The target was a group-specific protein from Bacillaceae, and its binding site was a largely helical surface of aromatic, aliphatic and polar side chains.

Target sequence: MSTEKEAVGEYIRNLQGKGFQFKEDAIGFIYFGMDYANANEKLVKIAIEMTLKVQKRFDGSFYLSLLETLKSENIQDKREAYQFIKQKQLL

Starting minibinder (69 residues): QFLRILRRLLRRAARSGSSSAFLFAAAVILYASNGVDVDEFFRENPEFLRTPEGQEFVKYVRYRKRILQ

Predicted starting complex, target first:
């Protein structure tokens, strides 16, 4: 049982229930990024949320680039991620 | 090398009906591993740019280079 991937799946379904649109291949991008960056559930959720805030839609390429950057900068919580995004002038 | 591997993966995906996520993932891994000149690659392989996977890969490179790096 992959508990972290189940939690990410529930998060995505919750966002869909709120009206956020995820294209058919978006799930593949999300899980690929999680594995490729060796990111935990918390960081994946942060990357998804920040992507939606910045791009106003799920953008898989932005998500993956952001997730990799958050991991390499050792950013591990939402406040740090938000400050990083503000410093890049994306909000 | 990178270009030849990517072309082979594109042909396999077209033949087998593999998902676009697989081709995108392969391109990301190859880009990270090889430091390929992306502009030269796309100039020599315009057919990849016409695919959804190619368009996503171009965006990914731009985000990495211009915005988050």
């Amino acid at each position: 049982m992959s508990t972290e991937k189940e939690a990410v799946g529930e998060y995505i379904r919750n966002l869909q229930g709120k009206g956020f649109q995820f294209k058919e291949d978006a799930i593949g991008f999300i899980y690929f990024g999680m594995d490729y960056a060796n990111a935990n559930e918390k960081l994946v959720k942060i990357a998804i949320e920040m992507t939606l805030k910045v791009q106003k839609r799920f953008d898989g390429s932005f998500y993956l680039s952001l997730l990799e950057t958050l991991k390499s900068e050792n950013i591990q919580d939402k406040r740090e991620a938000y400050q990083f995004i503000k410093q890049k002038q994306l909000l | 090398q990178f270009l030849r591997i990517l072309r082979r993966l594109l042909r396999r995906a077209a033949r087998s009906g593999s998902s676009s996520a697989f081709l995108f993932a392969a391109a990301v891994i190859l880009y990270a591993s090889n430091g390929v000149d992306v502009d030269e690659f796309f100039r020599e392989n315009p057919e990849f740019l016409r695919t959804p996977e190619g368009q996503e890969f171009v965006k990914y490179v731009r985000y990495r280079k211009r915005i988050l790096q």

Initially, binder helix 2 lay against target G28, F29, F32, Y36 and L64, while helix 5 ran mainly along the target stretch from Q55 to T69. All structures and binding outcomes described here were computed, and none was measured. Each variant was made from the best design so far, termed the parent, and all substitutions were in the binder.

## Variant 1: A32R+I67L

A32 only grazed target Y36, and I67 rested on target L90. The variant was predicted to bind more strongly than the parent and replaced it. R32 lay against Y36 and formed a salt bridge with target E68, while L67 contacted target S65, L66 and T69 and made a backbone hydrogen bond to K88. Either charge pairing or better seating of helix 5 could explain the gain.

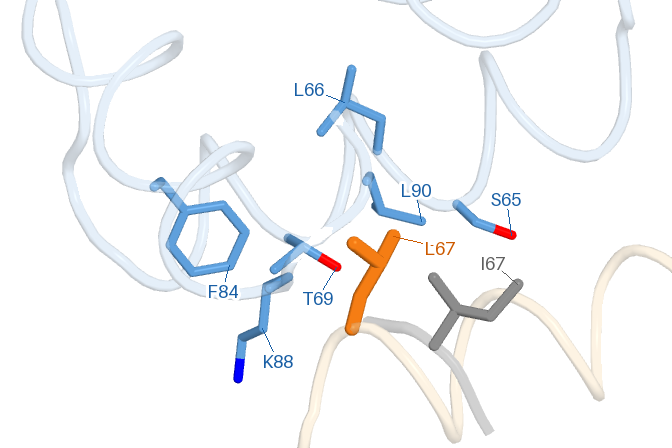
I67L (old side chain gray, new orange) with target S65, L66, T69, K88 and L90 (blue). Here and below, any dashes link polar atoms that lie close in one sampled model; only those that persist from model to model count as bonds in the text.

## Variant 2: A21L+I29V+Y63F

A21 had no stable contact, I29 touched target F32 and Y36, and Y63 lay on target S61 and F62 while hydrogen-bonding to Q55 and D59. Computed affinity increased, and all three substitutions were kept. L21 reached target G28 and F29, V29 retained both aromatic partners, and F63 preserved the packing without the hydrogen bonds. Added hydrophobic burial at L21 may have contributed.

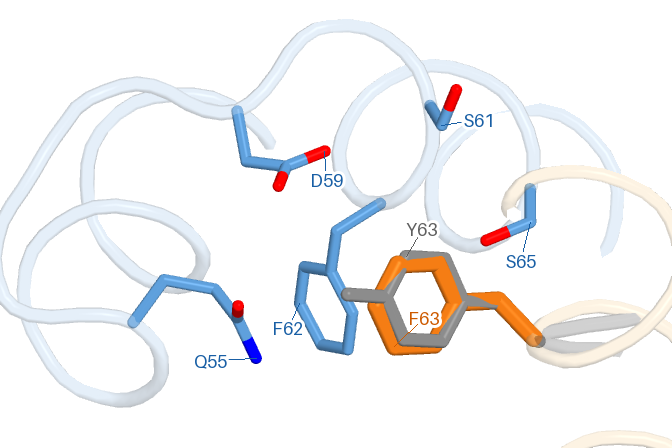
Y63F with target Q55, D59, S61 and F62.

## Variant 3: R32F+F63Q+R64D

R32 engaged target Y36 and E68, F63 covered target S61 and F62, and R64 touched target S65 and hydrogen-bonded to T69. The substitutions were predicted to disfavor complex formation strongly and were dropped. No reliable binding arrangement emerged. Losing a salt bridge and the ring at 63, while placing a carboxylate near target E68, offered a plausible explanation.

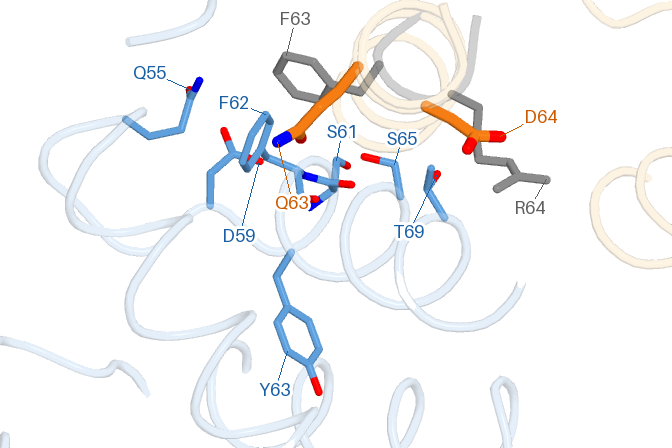
F63Q+R64D overlaid on the parent's pose, with target D59, S61, F62, S65 and T69.

## Variant 4: S16I+V38A+F63Y

S16 and V38 lacked persistent target contacts, whereas F63 sat on target S61 and F62. The combination seemed to help modelled binding and was carried forward. Y63 regained hydrogen bonds to target Q55 and D59, and binder E56 added packing against S61. These contacts may have helped, although I16 and A38, still without partners, could have acted indirectly.

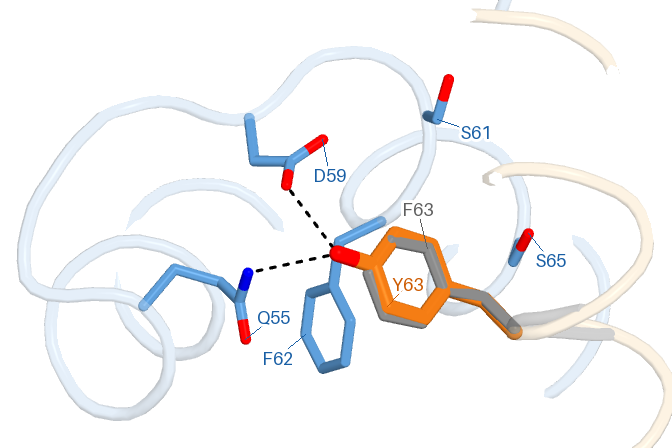
F63Y with target Q55, D59, S61 and F62.

## Variant 5: Q1R+A14R+Y63F

Of the three residues, only Y63 engaged the target, through ring packing and hydrogen bonds to Q55 and D59. Predicted affinity was lower than that of the parent, which was retained. Neither arginine found a partner, F63 lacked the hydrogen bonds, and binder E56 lost its packing on target S61. The missing hydroxyl or the added positive charge might have been responsible.

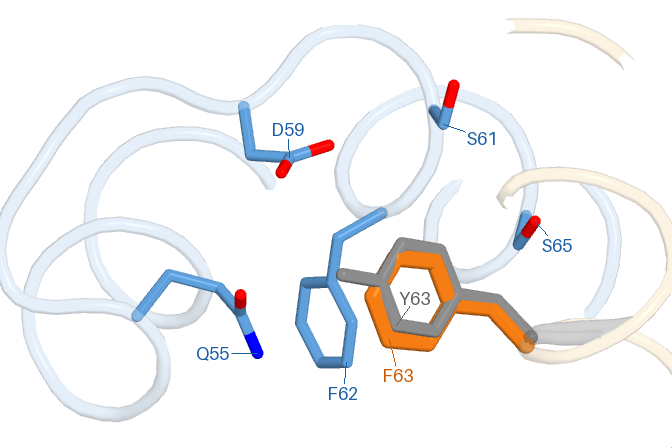
Y63F beside target Q55, D59, S61 and F62.

## Variant 6: F2L+R12E+Y63F

F2 and R12 had no regular partners, while Y63 again bonded to target Q55 and D59. The variant was expected to bind about as well as the parent and was not adopted. L2 and E12 made no lasting contacts, and the interface losses matched those of variant 5. The hydroxyl therefore appeared dispensable, or its loss was offset by the other substitutions.

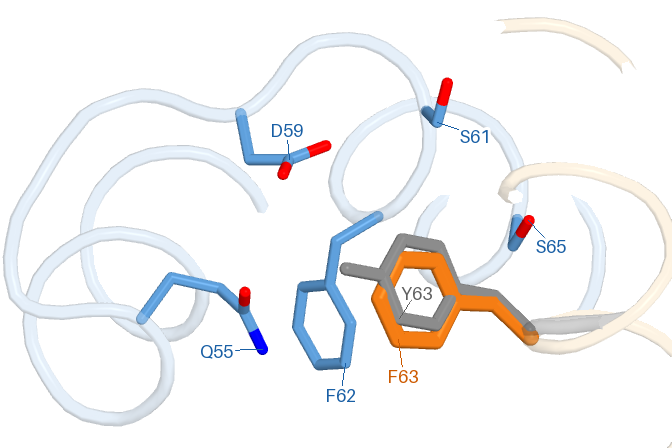
Y63F near target Q55, D59, S61 and F62.

## Variant 7: E56D+Y63V+L67G

E56 touched target F29 and hydrogen-bonded to S61, Y63 engaged target Q55, D59, S61 and F62, and L67 nestled against target S65, L66 and T69. The variant was predicted to show much weaker binding and was discarded. It could not be placed on the target with confidence. Shortening three side chains probably stripped helix 5 of packing, and glycine may also have destabilized it.

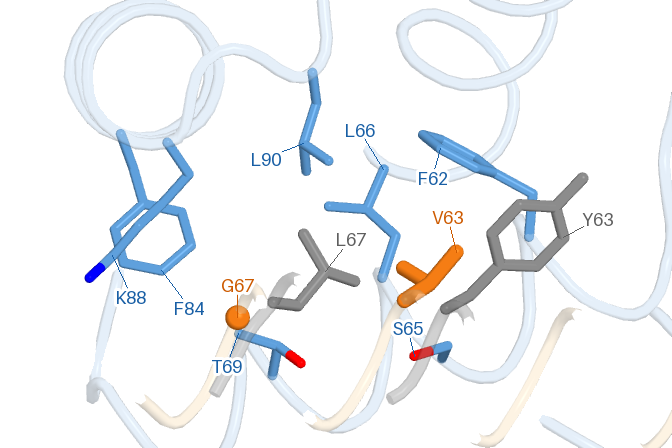
Y63V+L67G with target F62, S65, L66 and T69.

## Variant 8: A25W+Y60T+Y63V

A25 faced target F32, Y60 spanned target S61, L64, S65 and E68, and Y63 occupied its site beside target F62. Computed affinity fell sharply, so the parent stood. The modelled complex was too uncertain to assign contacts. Small β-branched residues presumably could not replace the two rings, and tryptophan may have crowded F32.

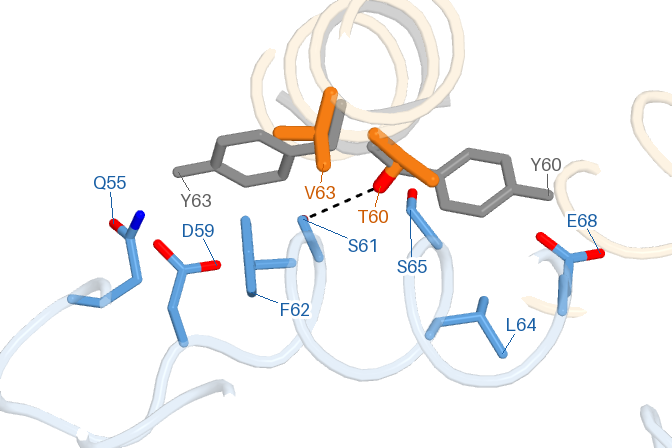
Y60T+Y63V with target S61, F62, L64, S65 and E68.

## Variant 9: A25Y+K59Q

A25 touched target F32, and K59 formed a salt bridge with target D59 while lying near the like-charged target R57. The pair was predicted to leave complex formation essentially unaffected and was not kept. Y25 packed against target F29 and F32 and hydrogen-bonded to the backbone of G28 and F29, whereas Q59 merely brushed target S61. Gains at one position may have balanced losses elsewhere.

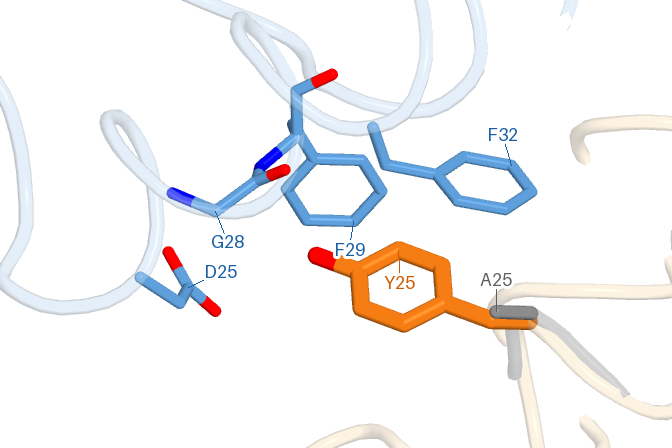
A25Y with target D25, G28, F29 and F32.

## Variant 10: V36G+E56Q+Y63N

Loop residue V36 had no stable partner, E56 hydrogen-bonded to target S61, and Y63 engaged target Q55, D59, S61 and F62. The set appeared to hurt modelled binding severely and was rejected. Q56 kept its backbone bond to S61 but lost the other hydrogen bond, N63 touched only F62, and G36 remained unengaged. A thinner interface around S61 was a likely cause.

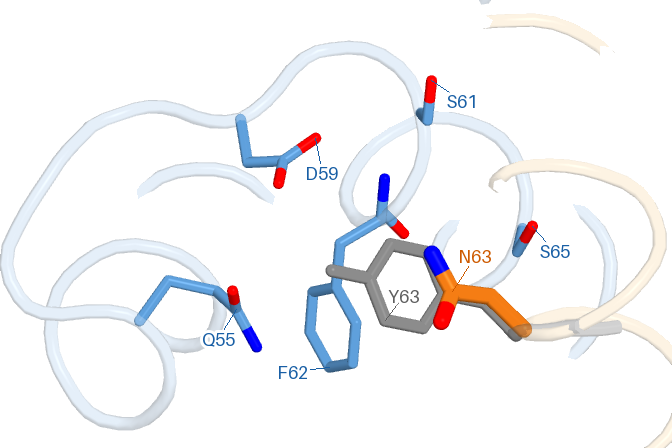
Y63N with target Q55, D59, S61 and F62.

## Variant 11: Y31F+F42M+Y63F

Y31 and F42 made no sustained target contacts, and Y63 still hydrogen-bonded to target Q55 and D59. Predicted affinity was far higher, and the variant became the parent. F31 and M42 had no partners either, and F63 rested on target S61 and F62. Helix 1, however, gained contacts: binder I5 met target F32 and D35, and binder R8 formed a salt bridge with D35, while helix 2 shed some packing. The substitutions at 31 and 42 may have adjusted the helical bundle, although neither was tested alone.

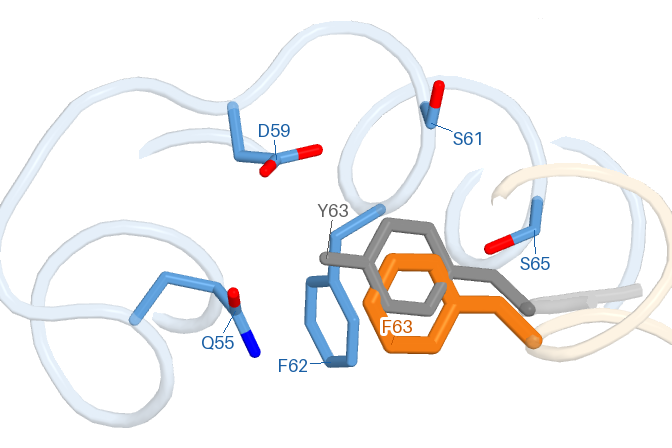
Y63F alongside target Q55, D59, S61 and F62.

## Variant 12: R32W+Y60L+L67T

R32 bonded to target Y36 and E68, Y60 stretched from target S61 to E68, and L67 contacted target S65, L66 and T69. The variant was expected to bind far worse than the parent and was set aside. No well-defined complex was obtained. The likely costs were the loss of polar bonds to E68 and of hydrophobic surface on helix 5.

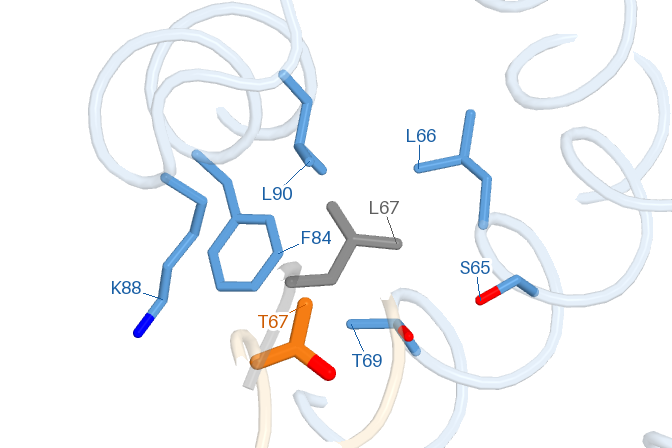
L67T with target S65, L66, T69 and K88.

## Variant 13: S19A+V28S

S19 hydrogen-bonded to target D25, and V28 lay against target Y36 and L64. Much weaker binding was predicted, and neither substitution was kept. A19 lost D25, S28 made only a backbone hydrogen bond to Y36, and binder I5 and R12 lost their packing. Removing a polar anchor and putting a hydroxyl into a hydrophobic patch could both have contributed.

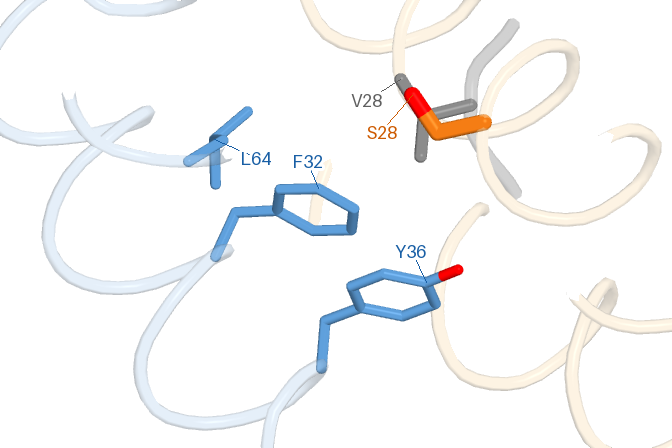
V28S with target F32, Y36 and L64.

## Variant 14: L9F+V29I+L67I

L9 and V29 both touched target F32, while L67 lay on target S65, L66 and T69 with a backbone hydrogen bond to K88. Computed affinity decreased greatly, leaving the parent in place. Each new side chain touched more target residues, but the K88 bond disappeared, as did packing by binder F22 on target D25 and G28 and by binder R64 on target E68. Extra bulk and altered branching may have displaced neighboring contacts.

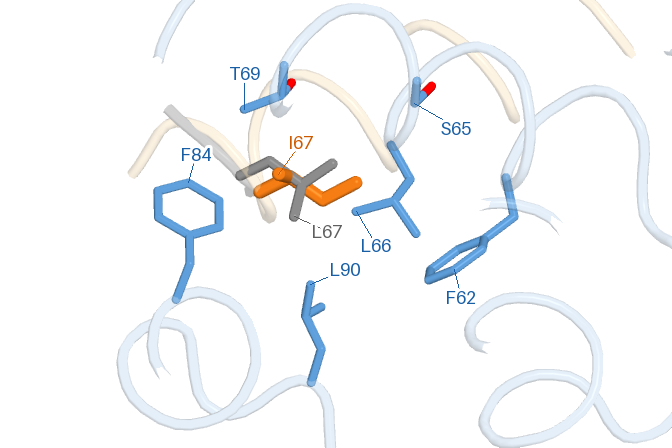
L67I with target S65, L66, T69, F84 and L90.

## Variant 15: R12Y+Y60S+R66A

R12 touched target G28, Y60 covered target S61, L64, S65 and E68, and R66 lay on target L90 and hydrogen-bonded to the K88 backbone. The substitutions were predicted to disfavor complex formation heavily and were not retained. The binder's placement was uncertain. Serine probably could not fill the space left by Y60, although the other changes may also have mattered.

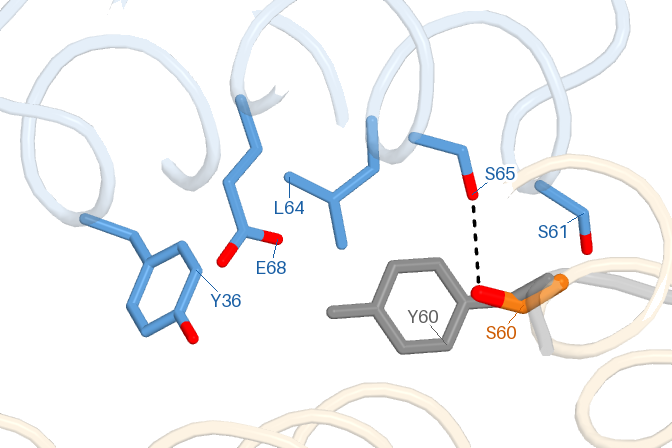
Y60S with target S61, L64, S65 and E68.

## Variant 16: F24L+R66V+L68K

F24 contacted target F29 and S61, R66 engaged target K88 and L90, and L68 scarcely reached K88. The combination seemed to hurt modelled binding greatly and was dropped. The new residues kept similar partners, but V66 lacked the bond to the K88 backbone, and binder F22 lost target D25 and G28. These modest changes did not fully explain so large a decline.

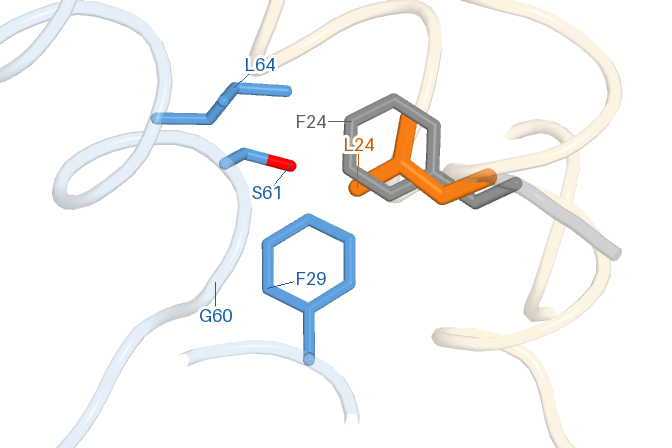
F24L with target F29, G60, S61 and L64.

## Final design and target preferences

Variant 11 was the best design, with predicted binding far stronger than at the start. It carried S16I+A21L+I29V+Y31F+A32R+V38A+F42M+Y63F+I67L.

Final sequence: QFLRILRRLLRRAARIGSSSLFLFAAAVVLFRSNGVDADEFMRENPEFLRTPEGQEFVKYVRFRKRLLQ

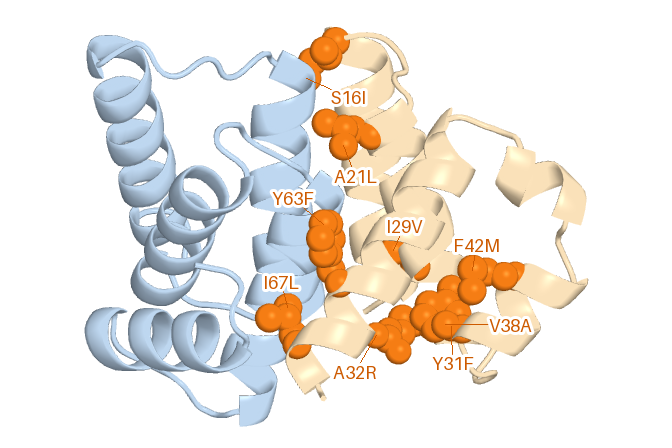
The final complex, with the target pale blue, the binder pale orange and side chains differing from the start as orange spheres.

Because substitutions always came in groups, preferences at single positions remained inferences. On binder helix 5, the predictions favored tyrosine at 60, either phenylalanine or tyrosine at 63, and leucine at 67, together covering the target surface from S61 to T69. Binder E56, R64 and R66 supported them with hydrogen bonds. On helix 2, the predictions favored hydrophobic residues at 21, 24, 28 and 29 against target F29, F32, Y36 and L64, with arginine at 32 reaching target E68. Binder R8 and S19 paired with target D35 and D25, respectively, and binder F31 and M42 accompanied a large gain without engaging the target.

The predictions disfavored combinations that removed the ring at binder position 60 or 63, made position 28 polar, replaced L67 with glycine or a β-branched residue, or gave up arginine at 32, 64 or 66. Larger side chains were not favored merely for touching more of the target.